Substitutions in a nanobody against a YdhG-like domain

The target, a YdhG-like domain-containing protein from Eubacteriales: MEKLRGLILDCSPDITEKISWGMATFVLNGNLVHFSSQKRHLGFHPTPSAIKAFADQLGEYSYSKGTVQFPYDKPMPYDPIRKMVLFRVEEQQKK

The starting binder, a nanobody (VHH): QVQLVESGGGSVQAGGSLRLSCAASGSTSSFSFLGWFRQAPGKEREGVAALLRGLDETYYANSVKGRFTVSLDNAKNTVYLQMNSLKPEDTALYYCAAIPKDDDLSFEESGYSYWGQGTQVTVSA

Computed backbone of the complex, before any changes:
């Protein structure tokens, strides 16, 4: 969790952090991404646009329109997460 | 068309339990995210608990984590909020709210398009 938090914050100096719905919530011109500690996985919420853009890289994970699940018993996919956050940063900067 | 109807509110003493129900009429495919909110007198409405239907994920405000449990009965189109170990500060009007299936996922109040009328929960010391 601490490494993931640091990875997200490093994607832009303009990202701030808060707690929303008991989740780590990252903000840049509005909500950027969230992550939640579920019982057996990390829930990552990068919004539907990021899921759609990266769907071809999410094939081994369970995901919905706006959420992807990263099991704790597998290595955390930091590089795909970073790419999705950078994608979201770019979207929020265009607002 | 989707309508949300809350029930199960009432008065209970501190330490007690209540179970709220949020019955959805219309197509269940109209939801991707269901949340419970509450508003105490003179305060802003706040998110309490929510679930994400497609992935069976649940979310809780820190003030209720460990005491409240949200769940879904797909056959009845009903979301429940089991509230245990209730405290006077849990006194509020409780609303359920939903996001349409095809809209962006949101953890903000403004992202919810469908709201119930609320059910009152009162917890006495």

The target site includes loop residues Trp21 and Gln38, the Ser62 to Thr67 loop, and strand residues Met23, His34, His41, His45 and Gln69. The binder meets it through CDR2, CDR3 and some framework residues. Numbering is sequential along each chain and follows no antibody scheme.

All structures and outcomes here are model predictions, so experiments might show something different. Each mutant is built on and compared with the current lead, the best binder so far.

Problem: Tag the Arg53→Leu/Gly54→Asp/Leu55→Met mutant, altered in CDR2, as better, worse or a tie.

Solution: Better, by prediction, and it becomes the current lead. Met55 keeps leucine's packing against target Ser62, Tyr63, Ser64, Thr67 and Gln69, and its backbone hydrogen bond to Gln69. Asp54 grazes target Ser64, while position 53 has no lasting contact. Binder Phe33 and Tyr59 gain packing on target Trp21, but a hydrogen bond to target His45 and a salt bridge to target Lys18 disappear. No single substitution can take the credit.

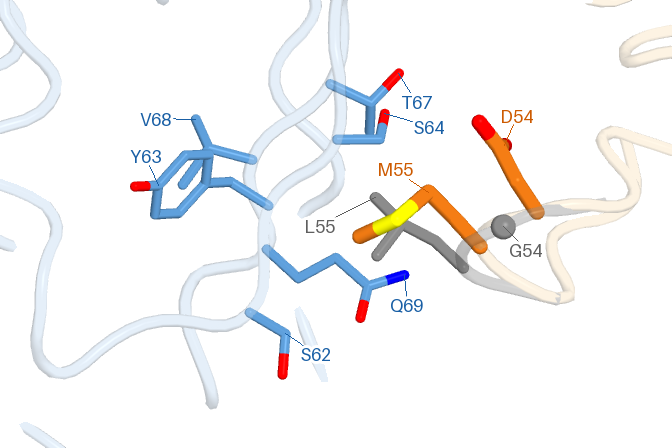
Leu55→Met and Gly54→Asp beside target Ser62, Tyr63, Ser64 and Gln69, with old side chains gray, new ones orange and target residues blue. The close-ups each come from a single predicted structure, whose polar contacts are dashed; only those that persist from model to model count as bonds in the text.

Problem: Is binding lower or higher after Thr28→Ile/Leu34→Ile in CDR1?

Solution: Neither; predicted binding is essentially the same, so the current lead stays. Neither position holds a contact with the target before or after. Binder Phe33 slips off target Trp21, apparently at little cost.

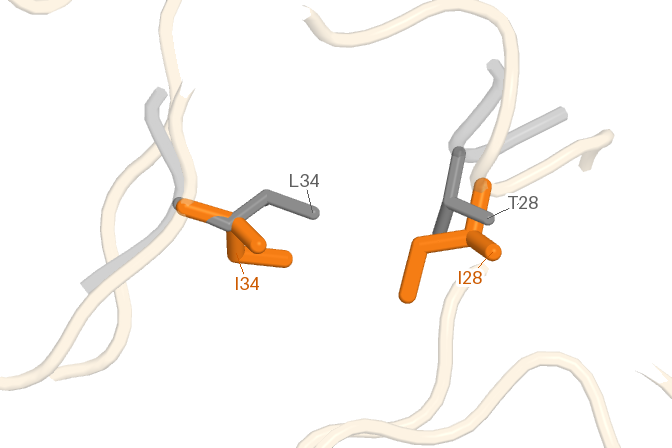
Thr28→Ile and Leu34→Ile, with no target residue near enough to draw.

Problem: Does Tyr59→Phe/Phe107→Met leave the nanobody binding better or worse than the current lead?

Solution: Worse, as modelled. In CDR2, Phe59 retains tyrosine's packing and adds target His45. In CDR3, Met107 still meets target Trp21 and Met23 but loses His34 and His45, suggesting that a flexible chain covers this surface less well than a ring. The lost Tyr59 hydroxyl may also matter.

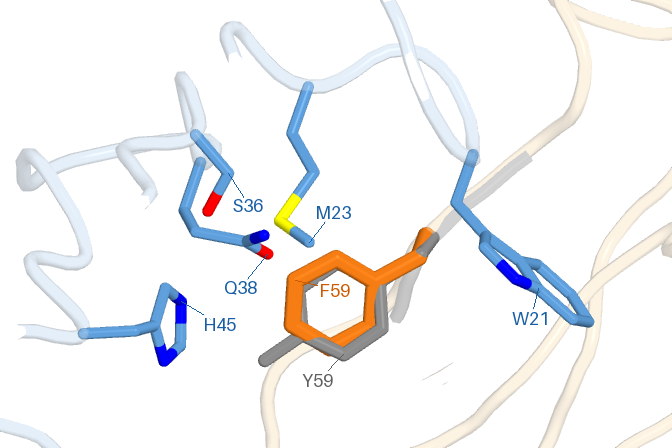
Tyr59→Phe among target Trp21, Met23, Ser36 and His45.

Problem: Is Ala50→Val/Phe107→Thr worth making?

Solution: Probably not; binding is predicted to fall sharply. The mutant has no reliable placement, so only the old contacts offer clues. Ala50 in CDR2 and Phe107 both lie against target Trp21. Valine might crowd that ring, while threonine is probably too small to replace phenylalanine.

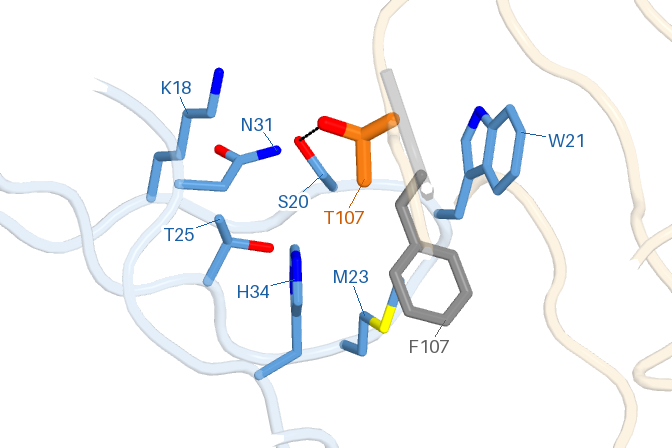
Phe107→Thr near target Trp21, Met23 and His34.

Problem: Is complex formation favoured or disfavoured by Asp54→Asn/Glu57→Thr/Glu108→Met?

Solution: Strongly disfavoured in the prediction, with no trustworthy bound structure. In the current lead, Glu57 of CDR2 hydrogen bonds to target His41 and Gln69, and Glu108 of CDR3 to target Asn31. Losing these carboxylates plausibly costs more than altering the light touch of Asp54 on target Ser64.

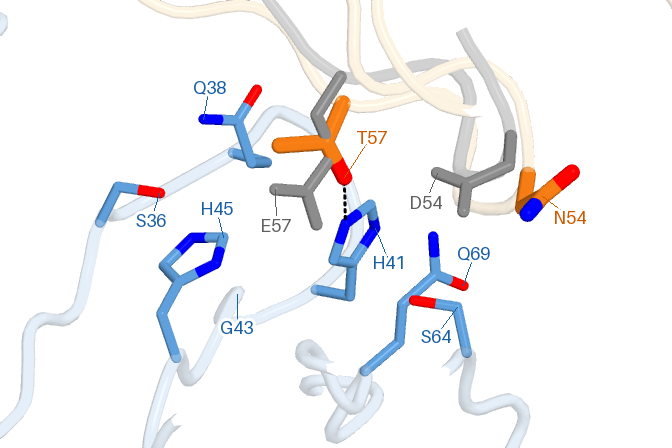
Glu57→Thr and Asp54→Asn with target Gln38, His41, Ser64 and Gln69.

Problem: Does Met55→Gly/Ser106→Asp/Ser113→Asp make the nanobody a weaker or a stronger binder?

Solution: A far weaker one is predicted, and its position on the target is uncertain. Neither CDR3 serine has a stable contact, whereas glycine removes the side chain resting on the target's Ser62 to Thr67 loop. Lost packing and a looser CDR2 are likely causes, though the added charges could contribute.

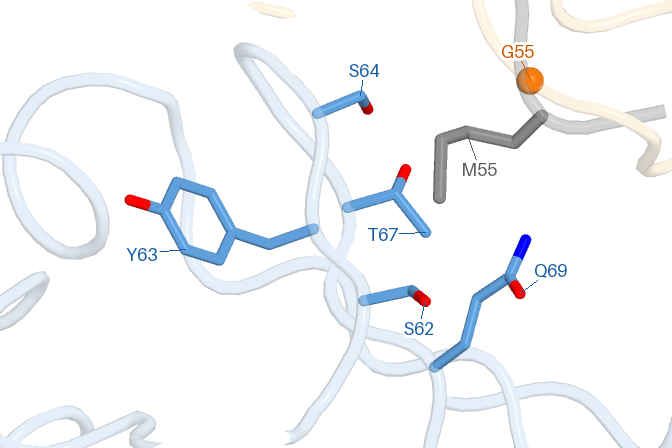
Met55→Gly beside target Ser62, Tyr63, Ser64, Thr67 and Gln69.

Problem: Tag the Glu57→Val/Asp102→Leu mutant as better, worse or a tie.

Solution: Far worse, by prediction, without a dependable pose. Valine cannot reproduce the side-chain hydrogen bonds from Glu57 to target His41 and Gln69. Asp102 in CDR3 has a backbone hydrogen bond to target Lys65, which leucine might disturb by reshaping the loop.

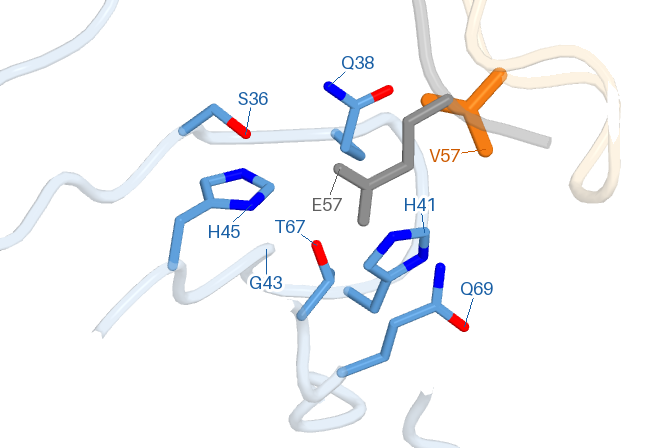
Glu57→Val, laid onto the earlier design's pose, near target Gln38, His41 and Gln69.

Problem: Is binding lower or higher after Leu52→Met/Thr58→Ile in CDR2?

Solution: Lower, as computed. Position 52 still rests on target Thr67, and position 58 keeps its backbone hydrogen bond to target Gln38, so local contacts do not explain the drop. Farther away, packing is lost between binder Asp104 and target Pro48, and between binder Glu108 and target Asn31.

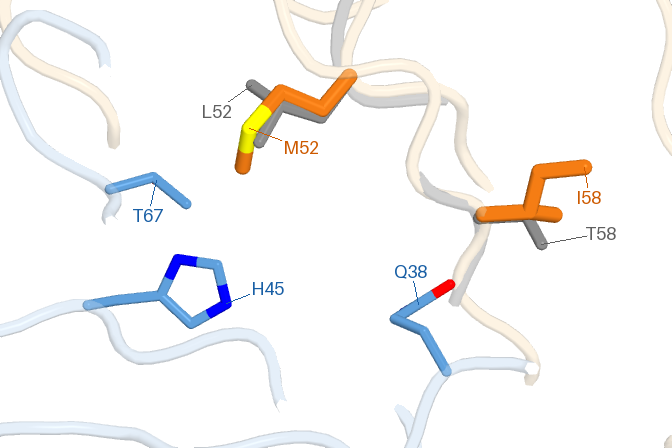
Leu52→Met and Thr58→Ile with target Gln38, His45 and Thr67.

Problem: Does Leu52→Phe/Asp104→Asn leave binding better or worse than in the current lead?

Solution: Worse, the model suggests. Phe52 meets target Thr67 as leucine does. In CDR3, Asp104 lies against target Pro48 and forms a salt bridge with target Lys65, whereas Asn104 offers only a hydrogen bond to that lysine. The lost charge pairing may be responsible, although the bulkier Phe52 cannot be excluded.

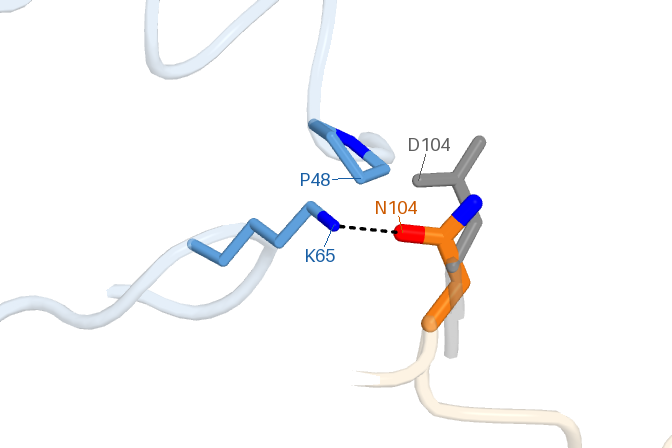
Asp104→Asn beside target Pro48 and Lys65.

Problem: Is Phe31→Leu/Tyr112→Phe worth making?

Solution: Probably, yes. A large gain in binding is predicted, and this becomes the current lead. Tyr112 in CDR3 only brushes target Trp21, but Phe112 packs against it, perhaps because the ring can settle closer without its hydroxyl. Position 31 in CDR1 has no persistent contact either way, though it could help indirectly.

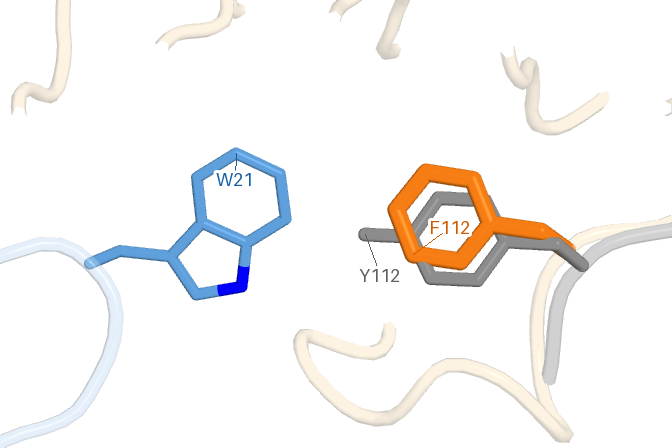
Tyr112→Phe next to target Trp21.

Problem: Is complex formation favoured or disfavoured by Thr28→Ile/Met55→Leu/Asp103→Ser?

Solution: Strongly disfavoured, as modelled. Leu55 keeps most of methionine's contacts but loses target Ser62. Position 28 stays clear of the target, and position 103 in CDR3 still skims target Lys65. Binder Tyr59 leaves target Trp21 as binder Phe33 returns to it. These modest shifts do not fully explain so large a fall.

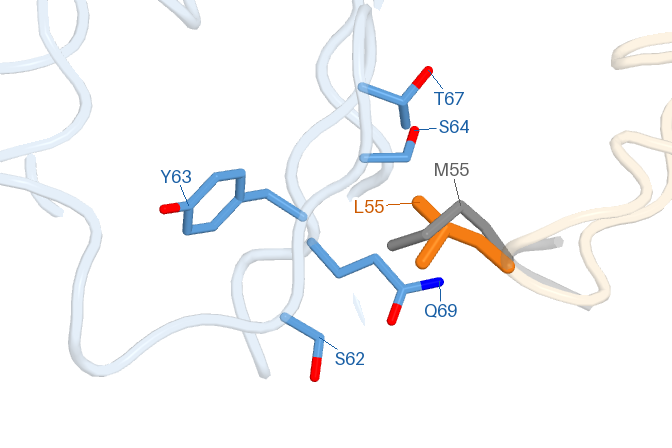
Met55→Leu with target Ser62, Tyr63, Ser64, Thr67 and Gln69.

Problem: Does Glu57→Thr/Phe107→Leu make a weaker or a stronger binder?

Solution: A much weaker one is expected, and no convincing complex emerges. Threonine is probably too short to reach the hydrogen bond partners of Glu57, and leucine lacks the ring that spans target Trp21, Met23, His34 and His45. Their shares of the loss cannot be separated.

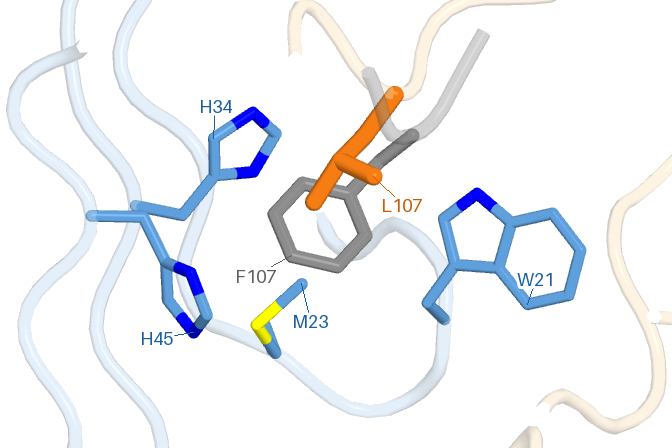
Phe107→Leu facing target Trp21, Met23, His34 and His45.

Problem: Tag the Asp54→Tyr/Asp104→Gln/Phe107→Glu mutant as better, worse or a tie.

Solution: Far worse in the prediction, with its binding mode unresolved. Glu107 would put a charge where phenylalanine covers target Trp21 and Met23, probably at a high desolvation cost. Gln104 also gives up the charge that pairs with target Lys65, and Tyr54 adds bulk near target Ser64.

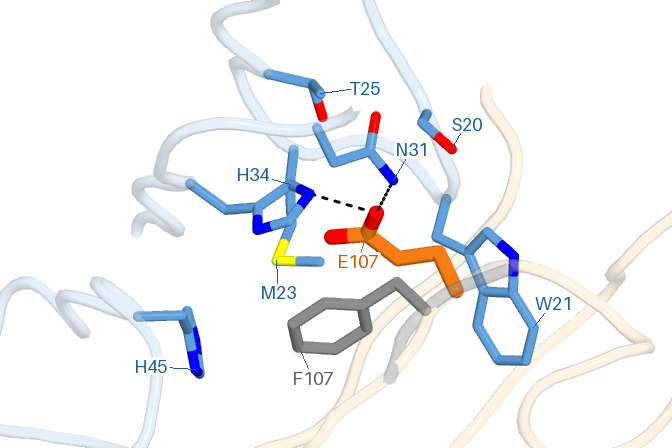
Phe107→Glu among target Trp21, Met23, His34 and His45.

Problem: Is binding lower or higher after Ala50→Val/Glu57→Ile/Asp104→Glu?

Solution: Much lower, as computed, and the new contacts cannot be trusted. Ile57 puts hydrocarbon where glutamate bonds to target His41 and Gln69, and Val50 may again crowd target Trp21. Glu104 keeps its charge, though its extra length could alter the pairing with target Lys65.

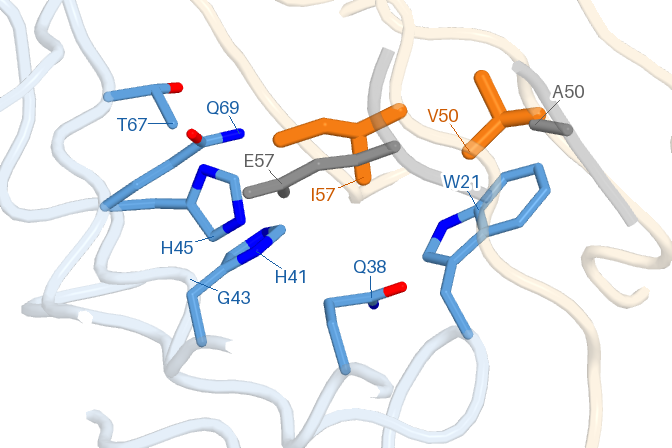
Glu57→Ile and Ala50→Val with target Trp21, Gln38, His41 and Gln69.

Problem: Does Met55→Gln/Tyr59→His leave the nanobody binding better or worse than the current lead?

Solution: Far worse, by prediction. Gln55 adds hydrogen bonds to target Ser62 and Gln69, but binder Glu57 loses its own bond to target Gln69, possibly through competition. His59 keeps target Trp21 and Met23 while giving up Ser36 and His45, including the hydrogen bond that Tyr59 has by now regained. New packing of binder Leu105 on target Gly66 and Thr67 evidently does not compensate.

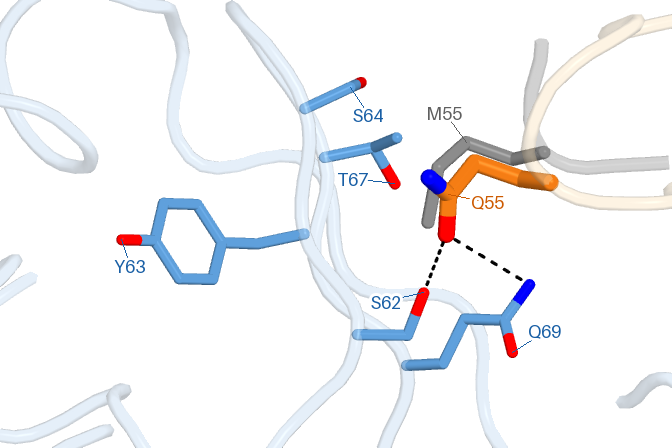
Met55→Gln beside target Ser62, Tyr63, Ser64, Thr67 and Gln69.

Problem: Is Phe33→Leu/Ser106→Asp worth making?

Solution: Probably, yes. Binding is predicted to improve, and this becomes the current lead. Position 33 in CDR1 has no stable contact before or after, and Asp106 gains only a light touch on target Asn31. The benefit may be indirect: binder Glu57 adds a hydrogen bond to target His45, and the backbone of framework Tyr60 adds one to the backbone of target Trp21.

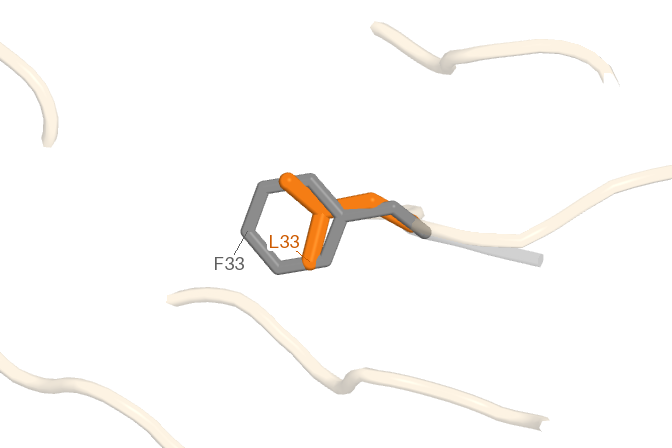
Phe33→Leu, with no target residue close enough to show.

Problem: Is complex formation favoured or disfavoured by Asp54→Glu/Leu105→Phe?

Solution: Disfavoured, as modelled. Position 54 still just grazes target Ser64. In CDR3, Leu105 lightly touches target His45, Gly66 and Thr67, whereas Phe105 settles on Gly66. Binder Tyr59 loses its hydrogen bond to target His45, so the larger ring may disturb its neighbours.

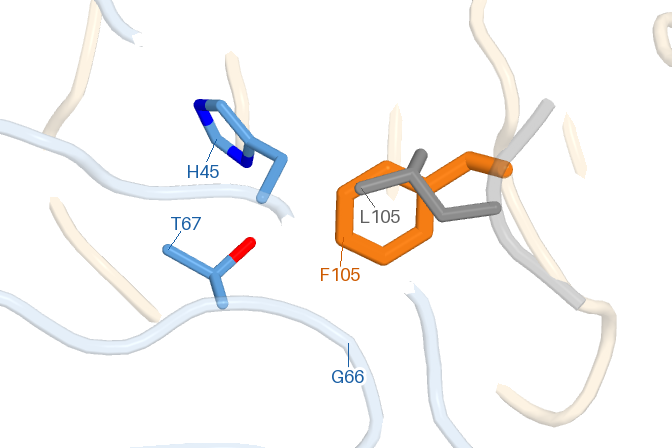
Leu105→Phe near target His45, Gly66 and Thr67.

Problem: Does Leu52→Asn/Phe107→Leu make a weaker or a stronger binder?

Solution: A far weaker one is predicted. Asn52 trades packing on target Thr67 for a hydrogen bond. Leu107 keeps target Trp21 and Met23 but, like methionine earlier, loses His34 and His45. Binder Glu57 also loses its bond to target His45. Reduced packing at both substituted positions is a plausible cause.

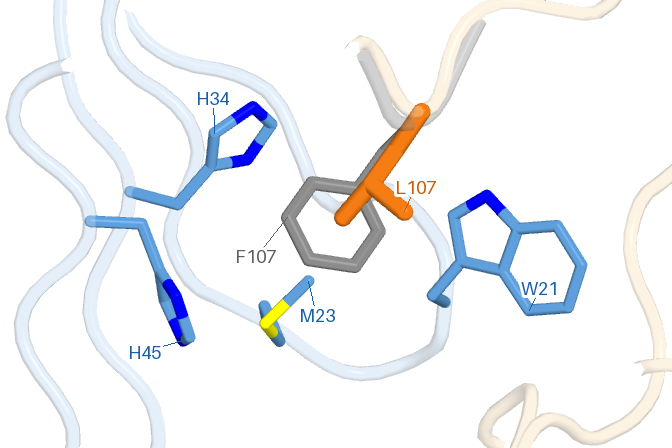
Phe107→Leu with target Trp21, Met23, His34 and His45.

The best design overall carries Phe31→Leu/Phe33→Leu/Arg53→Leu/Gly54→Asp/Leu55→Met/Ser106→Asp/Tyr112→Phe. It is predicted to bind far better than the start, with a confidently modelled interface.

Its sequence: QVQLVESGGGSVQAGGSLRLSCAASGSTSSLSLLGWFRQAPGKEREGVAALLLDMDETYYANSVKGRFTVSLDNAKNTVYLQMNSLKPEDTALYYCAAIPKDDDLDFEESGFSYWGQGTQVTVSA

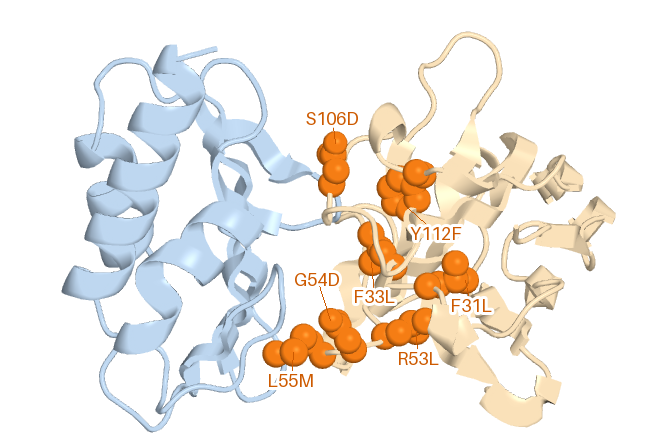
The whole final complex, with the target pale blue, the binder pale orange and side chains that differ from the start as orange spheres.

The predictions favour a binder that surrounds target Trp21 with nonpolar side chains: framework Phe37, a small Ala50, Phe107 and Phe112. Phe107 also reaches target Met23, His34 and His45. Every mutant replacing it fares worse, though always alongside other substitutions.

In CDR2, they favour Leu52 on target Thr67, a long nonpolar Met55 along the same target loop, and Glu57 and Tyr59 for hydrogen bonds to the polar strand surface. The backbones of binder Thr58, Tyr60 and Asp102 add further hydrogen bonds. Acidic side chains appear to suit binder positions 104 and 108, near target Lys65 and Lys18, although only Glu108 forms a salt bridge in the final model.

The predictions argue against shortening Glu57 or making it nonpolar, removing the ring at 107, putting glycine or a polar side chain at 55, and adding bulk at 50, 52 or 105. New hydrogen bonds gained at the expense of packing do not appear to pay. The predicted gains come from mutants that preserve the central contacts and adjust the residues around them.